Student: The target is the glycine cleavage system H protein: MVEIPEVLKYTKEHEWARVEDDIVIIGITDYAQDALGEIVYIELPSEGDEVTKGETFGAVESTKSVSDLYAPISGEVAEVNEALLDSPEAINEDPYGEGWMVKVKPYDPSELEDLMDSDEYTEFIEKQSEK

The starting minibinder is: SPRGLSYEELQEGVRELMRLGREEFRRVPSRRRLEAVFERFLARLRQDPDFTPEEEELFRRIFPRIARQLERRAARQ

The two are predicted to dock like this:
Amino acid sequence: MVEIPEVLKYTKEHEWARVEDDIVIIGITDYAQDALGEIVYIELPSEGDEVTKGETFGAVESTKSVSDLYAPISGEVAEVNEALLDSPEAINEDPYGEGWMVKVKPYDPSELEDLMDSDEYTEFIEKQSEK
Amino acid sequence: SPRGLSYEELQEGVRELMRLGREEFRRVPSRRRLEAVFERFLARLRQDPDFTPEEEELFRRIFPRIARQLERRAARQ
Repeated sequence: MVEIPEVLKYTKEHEWARVEDDIVIIGITDYAQDALGEIVYIELPSEGDEVTKGETFGAVESTKSVSDLYAPISGEVAEVNEALLDSPEAINEDPYGEGWMVKVKPYDPSELEDLMDSDEYTEFIEKQSEK
Repeated sequence: SPRGLSYEELQEGVRELMRLGREEFRRVPSRRRLEAVFERFLARLRQDPDFTPEEEELFRRIFPRIARQLERRAARQ
């Protein structure tokens, strides 16, 4: 039902991180987009901006709520998915593919070590759903 | 009672506001001018009997984000 790819790392704020060589690709999980509902706008940083692990890098507005986006890793923004400005529903439709948000060149890749793997994230959201 | 806009209508509204903002900001990069564009946009939406106060608040939350995005893009150039 909820998709949680095994190759990704996850935050407690429901961001995913895909590590590809010296770049980390970031978006929000299938669980998060389902909880947010239909997305109408996203605010993202610009290429060249710095992001800091645990601090906000953007925000998602849905018909039901707003959610800040928290960086899973510190670094410089190398690429931004500009298509989401006109078509934010891609996050609802394909959160792990077309719904990707930013690509970051990490300052310190060791920051990824405390992120959850898919099993840990699955357990985390199961406990949240019980409350 | 107003029913609210459909998701498709909200998406179209946000895209239209972005388009209007981009066109105005390209001619003259001015926050005050963007605010005027926004107020005219809202005035048009208020004519729709299905437009709700909750939807107006949504656009009022989104507009500053659009304005910041336009300002950031201009600063990169």

Tutor: Every structure and binding effect we discuss comes from computation, not measurement.

Student: What happens to binding in the Arg61→Glu + Arg65→Tyr variant?

Tutor: It likely drops sharply, and no reliable bound structure emerges. In the starting design, our baseline, both arginines on the binder's third helix form salt bridges with target Glu61. Arg65 also pairs with target Glu43 and lies against target Tyr41. Removing their positive charges and adding a negative one probably suits this acidic patch poorly.

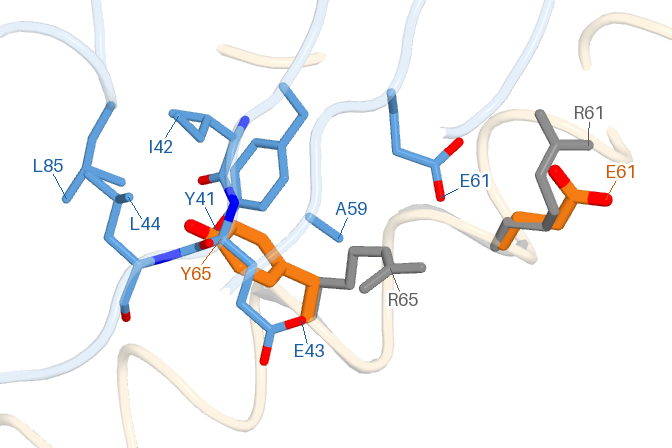
Arg61→Glu + Arg65→Tyr is overlaid on the baseline pose near target Tyr41, Glu43 and Glu61, with old side chains gray, new ones orange and target residues blue. Only one of the repeated predictions is pictured each time, with dashes for its possible hydrogen bonds; the text goes by what most predictions agree on, which may be fewer bonds.

Student: After Arg15→Lys + Arg72→Lys, does the binder hold the target more or less avidly?

Tutor: Less avidly, the predictions say. Binder Arg15 hydrogen-bonds to the backbone of target Asp86 and pairs with target Glu89, while binder Arg72 pairs with target Glu43. Both lysines merely graze the target. They keep the charge, but may lack the reach of arginine's branched tip.

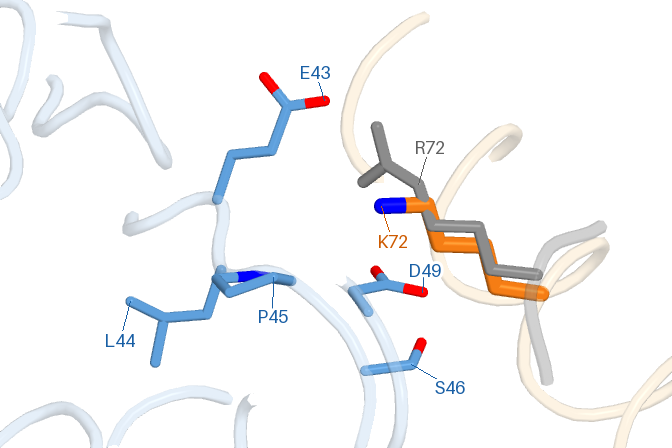
Arg72→Lys is shown with target Glu43, Ser46 and Asp49.

Student: Is the Ile62→Tyr + Arg65→Lys candidate a stronger binder?

Tutor: No, it is predicted to be far weaker, with no dependable docking. Binder Ile62 rests against target Tyr41 and Glu61, beside Arg65. Tyrosine may crowd that spot, or lysine may fail to replace arginine; this pair cannot tell us which.

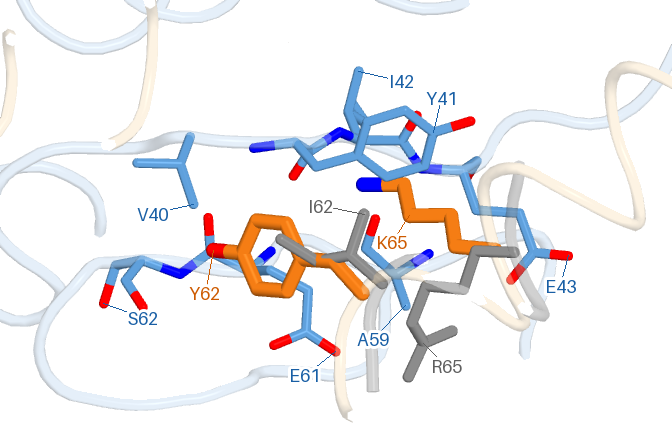
Ile62→Tyr + Arg65→Lys is overlaid on the baseline pose near target Tyr41, Glu43 and Glu61.

Student: What does Met18→Leu + Leu58→Gln do to binding?

Tutor: It likely goes down. Binder Met18 nestles against target Tyr41 and Leu85, whereas the branched leucine only brushes Leu85 and Asp86. Binder position 58 trades packing on target Val40 for a hydrogen bond to target Ser62's backbone. Binder Leu10 picks up Val40, but binder Tyr7 stops packing against target Ile39, and Arg65 loses target Glu61.

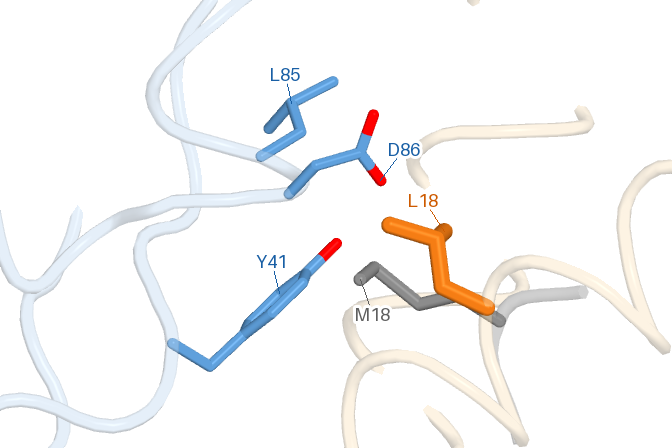
Met18→Leu is shown with target Tyr41, Leu85 and Asp86.

Student: After Arg15→Lys + Arg76→Asn, is binding more or less avid?

Tutor: Less avid, by prediction. Binder Lys15 again hardly reaches target Asp86 and Glu89. Binder Asn76 hydrogen-bonds to target Ser46, where arginine simply packs. Both candidates carrying Lys15 decline, which suggests that Arg15 matters, though neither isolates it.

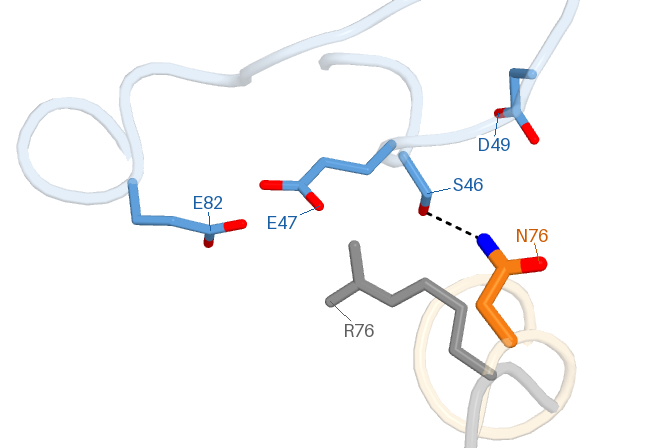
Arg76→Asn is shown with target Ser46, Glu47 and Asp49.

Student: Does Arg65→Lys alone make a stronger binder?

Tutor: No, a much weaker one is expected, with no trustworthy bound arrangement. Charge alone is apparently insufficient at binder position 65. Arginine's flat, multi-donor tip probably lets it engage target Glu43 and Glu61 together while lying against Tyr41.

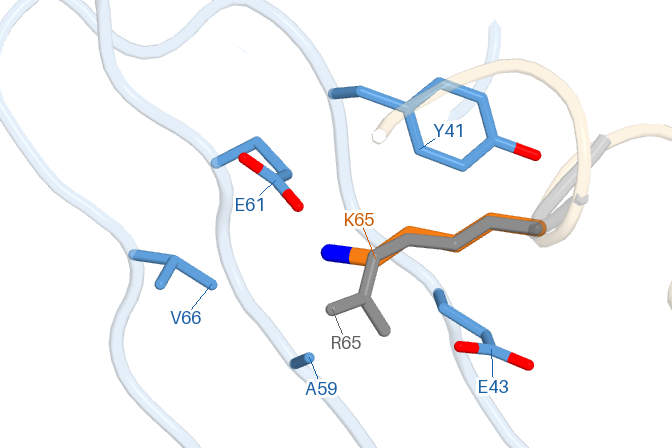
Arg65→Lys is overlaid on the baseline pose near target Tyr41, Glu43 and Glu61.

Student: What happens to binding with Val14→Met + Arg65→Tyr?

Tutor: It likely falls steeply, and the docking becomes uncertain. Binder Val14 only skims target Val40 and Tyr41. Losing Arg65's salt bridges could explain the whole decline, so we learn little about the methionine.

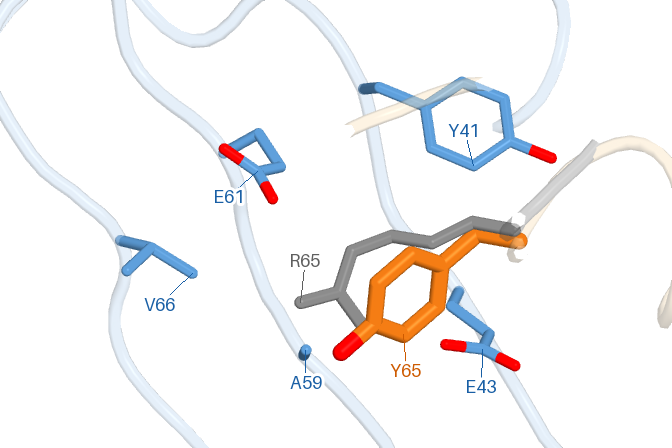
Arg65→Tyr is overlaid on the baseline pose near target Tyr41, Glu43 and Glu61.

Student: After Gln11→Tyr, does the binder bind more or less avidly?

Tutor: Much less avidly, it seems, as no convincing complex is predicted. Gln11, on the binder's first helix, hydrogen-bonds to target Glu89. A large, rigid ring may not fit there, though without a reliable structure that remains a guess.

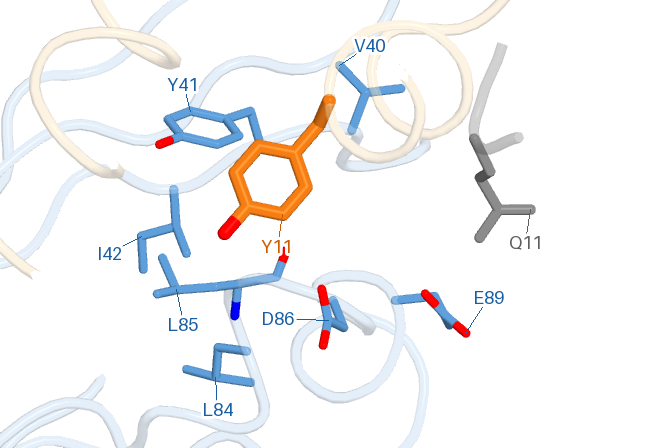
Gln11→Tyr is overlaid on the baseline pose near target Val40, Leu85 and Glu89.

Student: Is the Gln11→Leu variant a stronger binder?

Tutor: Yes, it is predicted to be far stronger, and it becomes the baseline. Leucine gives up the hydrogen bond but packs against target Pro88 and Glu89, while binder Tyr7 gains a hydrogen bond to target Asn92. A medium-sized nonpolar side chain seems to suit the proline's surface better than glutamine or tyrosine.

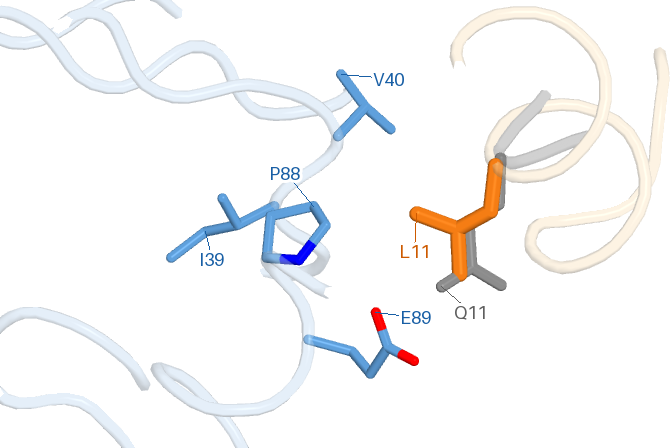
Gln11→Leu is shown with target Val40, Pro88 and Glu89.

Student: With Leu11 in place, what happens to binding after Met18→Tyr + Arg65→Ala?

Tutor: It likely plunges, leaving no credible bound structure. Alanine cannot supply Arg65's salt bridges, and tyrosine may be too bulky where binder Met18 meets target Tyr41 and Leu85. The arginine's loss may be explanation enough.

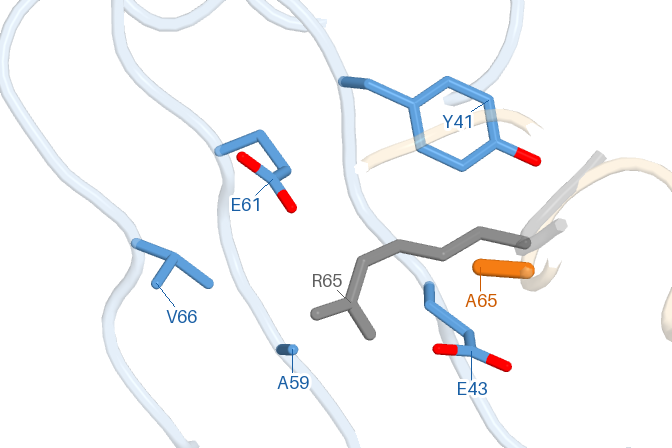
Arg65→Ala is overlaid on the baseline pose near target Tyr41, Glu43 and Glu61.

Student: After Phe59→Ile + Glu71→Ala, is the target bound more or less avidly?

Tutor: Far less avidly, according to the prediction, which cannot place the binder with confidence. Neither binder residue steadily touches the target, so contacts do not explain this. Perhaps the substitutions disturb the third helix.

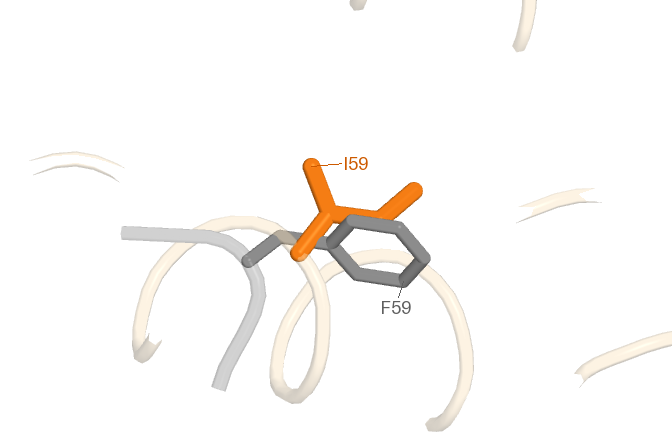
Phe59→Ile is shown, with no target residue near enough to draw.

Student: Is Ile62→Lys + Arg72→Tyr a stronger binder?

Tutor: No, it is computed to be much weaker, without a settled docking. Lysine puts a charge where binder Ile62 packs against target Tyr41. Tyrosine replaces an arginine that, in this baseline, pairs with target Glu43 and hydrogen-bonds to target Leu44's backbone. Either change could be costly.

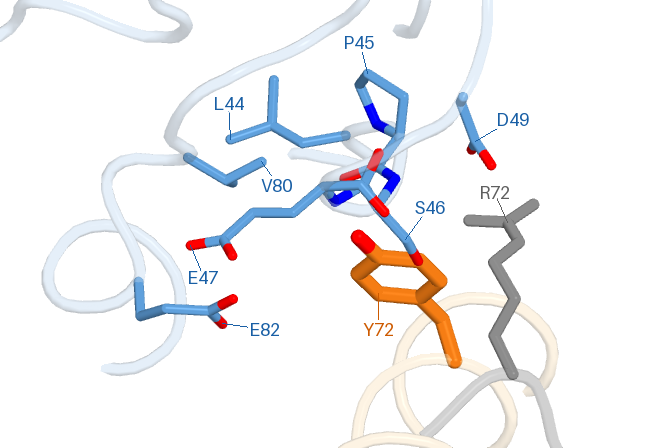
Arg72→Tyr is overlaid on the baseline pose near target Leu44, Ser46 and Asp49.

Student: What happens to binding in the Leu11→Gly + Met18→Ile variant?

Tutor: It likely drops a long way, and the modelled complex is unreliable. Glycine removes the binder side chain covering target Pro88 and tends to loosen helices. Isoleucine, branched near the backbone, may also miss methionine's contacts with target Tyr41 and Leu85.

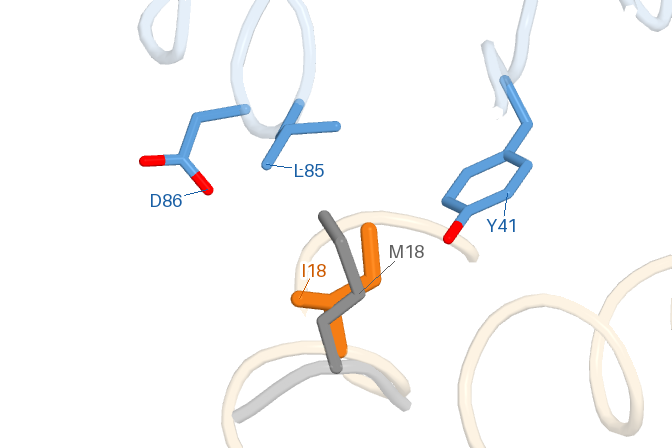
Met18→Ile is shown with target Tyr41, Leu85 and Asp86.

Student: After Gln69→Glu + Arg76→Gln, is binding more or less avid?

Tutor: Far less avid, the model suggests. Binder position 69 makes only glancing contact before and after. Binder Gln76 hydrogen-bonds to target Ser46, which Arg76 just grazes in this baseline, and binder Arg61 gains packing on target Val66. Those contacts do not explain the drop, but making the binder more negative against an acidic target might.

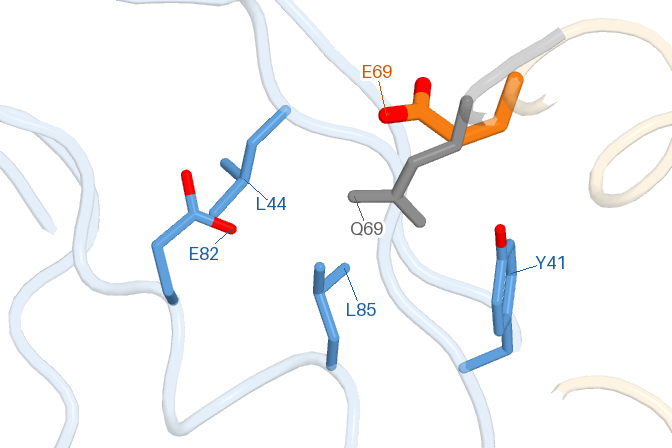
Gln69→Glu is shown with target Tyr41, Leu44, Glu82 and Leu85.

Student: Is the Glu23→Arg + Glu39→Arg candidate a stronger binder?

Tutor: No, predicted binding is far weaker, with no clear bound position. These residues, on the binder's first and second helices, make no lasting target contact, so the cause is unclear. Extra positive charge is evidently no guarantee of improvement.

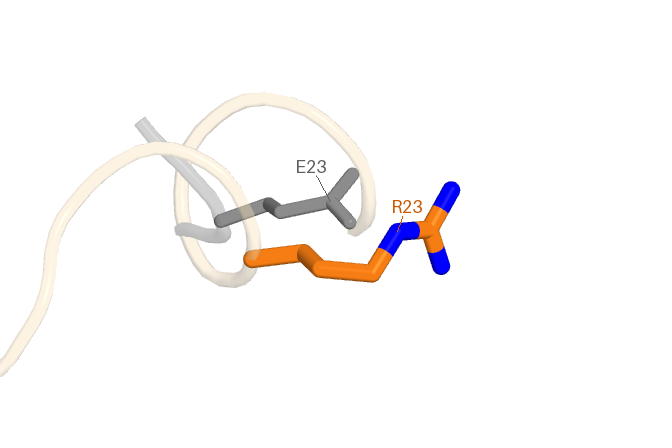
Glu23→Arg is overlaid on the baseline pose, with no target residue near enough to draw.

Student: What does Arg60→Ser do to binding?

Tutor: It likely goes down sharply, and the docking is again doubtful. Binder Arg60 has no steady partner on the target, so the interface offers no explanation. Serine favors helices less than arginine does and might unsettle the third helix.

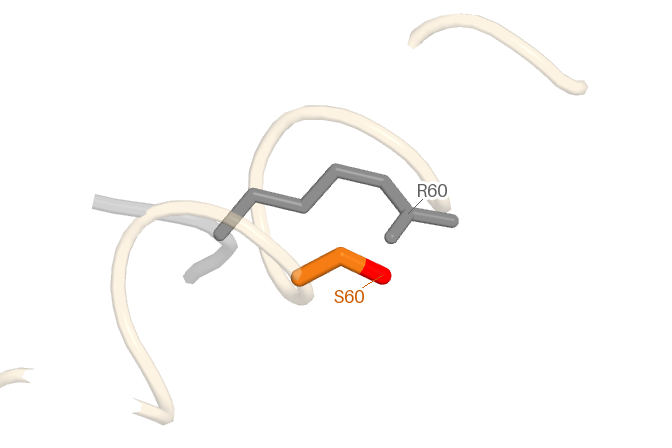
Arg60→Ser is shown, with no target residue near enough to draw.

Student: After Ile62→Trp + Gln69→Val, does the binder bind more or less avidly?

Tutor: Much less avidly, it seems; no dependable complex is predicted. Binder Gln69 only brushes target Tyr41 and Leu85, whereas Ile62 packs against Tyr41 and Glu61. Tyrosine, lysine and tryptophan at 62 all accompany large declines, suggesting a snug site, although each comes with another substitution.

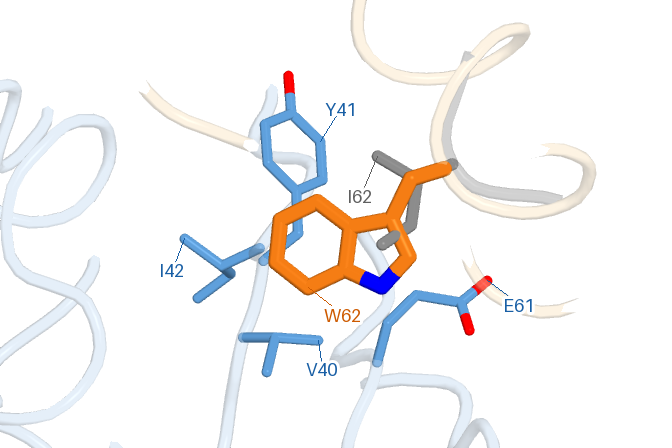
Ile62→Trp is overlaid on the baseline pose near target Val40, Tyr41 and Glu61.

Student: Is the Met18→Gln + Arg76→Lys variant a stronger binder?

Tutor: Yes, it is predicted to be stronger, and both substitutions enter the baseline. Binder Gln18, unbranched near the backbone like methionine, keeps the packing on target Tyr41 and adds a hydrogen bond to target Leu85's backbone. Where Arg76 grazes the target, Lys76 packs against Ser46, hydrogen-bonds to Glu47's backbone and pairs with Asp49. Binder Val14 and Arg15 also settle against target Tyr41 and Asp86, respectively. Either substitution could be responsible.

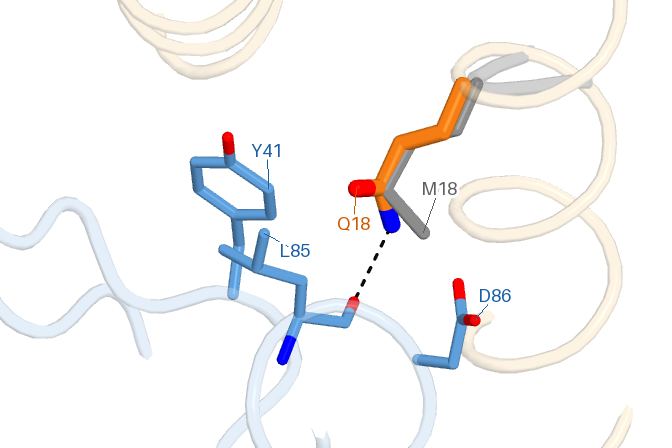
Met18→Gln is shown with target Tyr41, Leu85 and Asp86.

Student: What happens to binding on adding Asp48→Asn + Gln69→Tyr?

Tutor: It likely goes up, and this candidate becomes the baseline. Where glutamine makes only passing contacts, binder Tyr69 packs against target Leu85 and hydrogen-bonds to target Glu82, a plausible use of both ring and hydroxyl. Binder position 48, in a loop, has no steady target contact either way, but losing its negative charge may contribute.

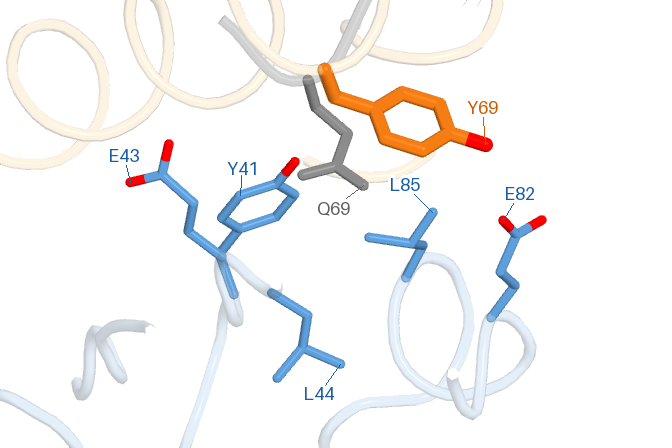
Gln69→Tyr is shown with target Tyr41, Glu82 and Leu85.

Student: Which design is best overall?

Tutor: That last one, carrying Gln11→Leu + Met18→Gln + Asp48→Asn + Gln69→Tyr + Arg76→Lys. It has a confidently modelled interface and is predicted to bind far better than the start. Its sequence is: SPRGLSYEELLEGVRELQRLGREEFRRVPSRRRLEAVFERFLARLRQNPDFTPEEEELFRRIFPRIARYLERRAAKQ

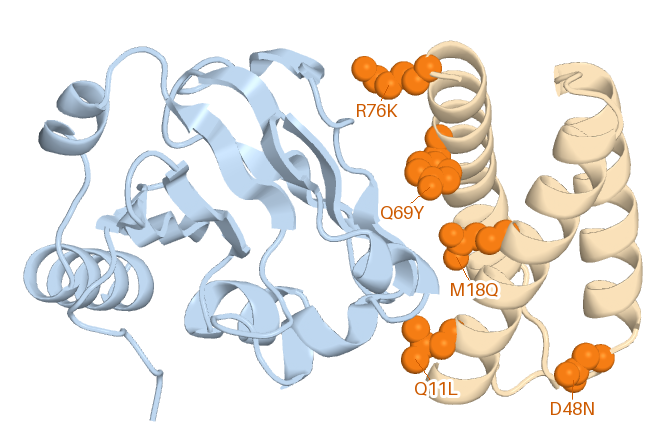
The final complex shows the target in pale blue and the binder in pale orange, with side chains that differ from the start as orange spheres.

Student: So what does this target want from a binder?

Tutor: The predictions favor close packing around target Tyr41, bordered by well-placed positive charges. Binder Val14, Gln18, Ile62 and Ile66 cover that ring, while Tyr7 and Leu58 meet target Val40. Binder Arg65 is the clearest requirement, spanning target Glu43 and Glu61. Binder Arg61, Arg68, Arg73 and Arg15 pair with target Glu61, Glu43, Glu82 and Glu89, respectively.

They also favor leucine at binder position 11, against target Pro88. With less certainty, because they arrive in pairs, they favor glutamine at 18 and tyrosine at 69, which combine packing with hydrogen bonding, and lysine at 76, although its salt bridge to target Asp49 does not persist in the final model.

They argue against replacing binder Arg65, even with lysine, against tyrosine at 11, and probably against bulky or charged residues at 62 and added negative charge facing the target. Even binder residues without steady target contacts call for care, as Arg60 shows.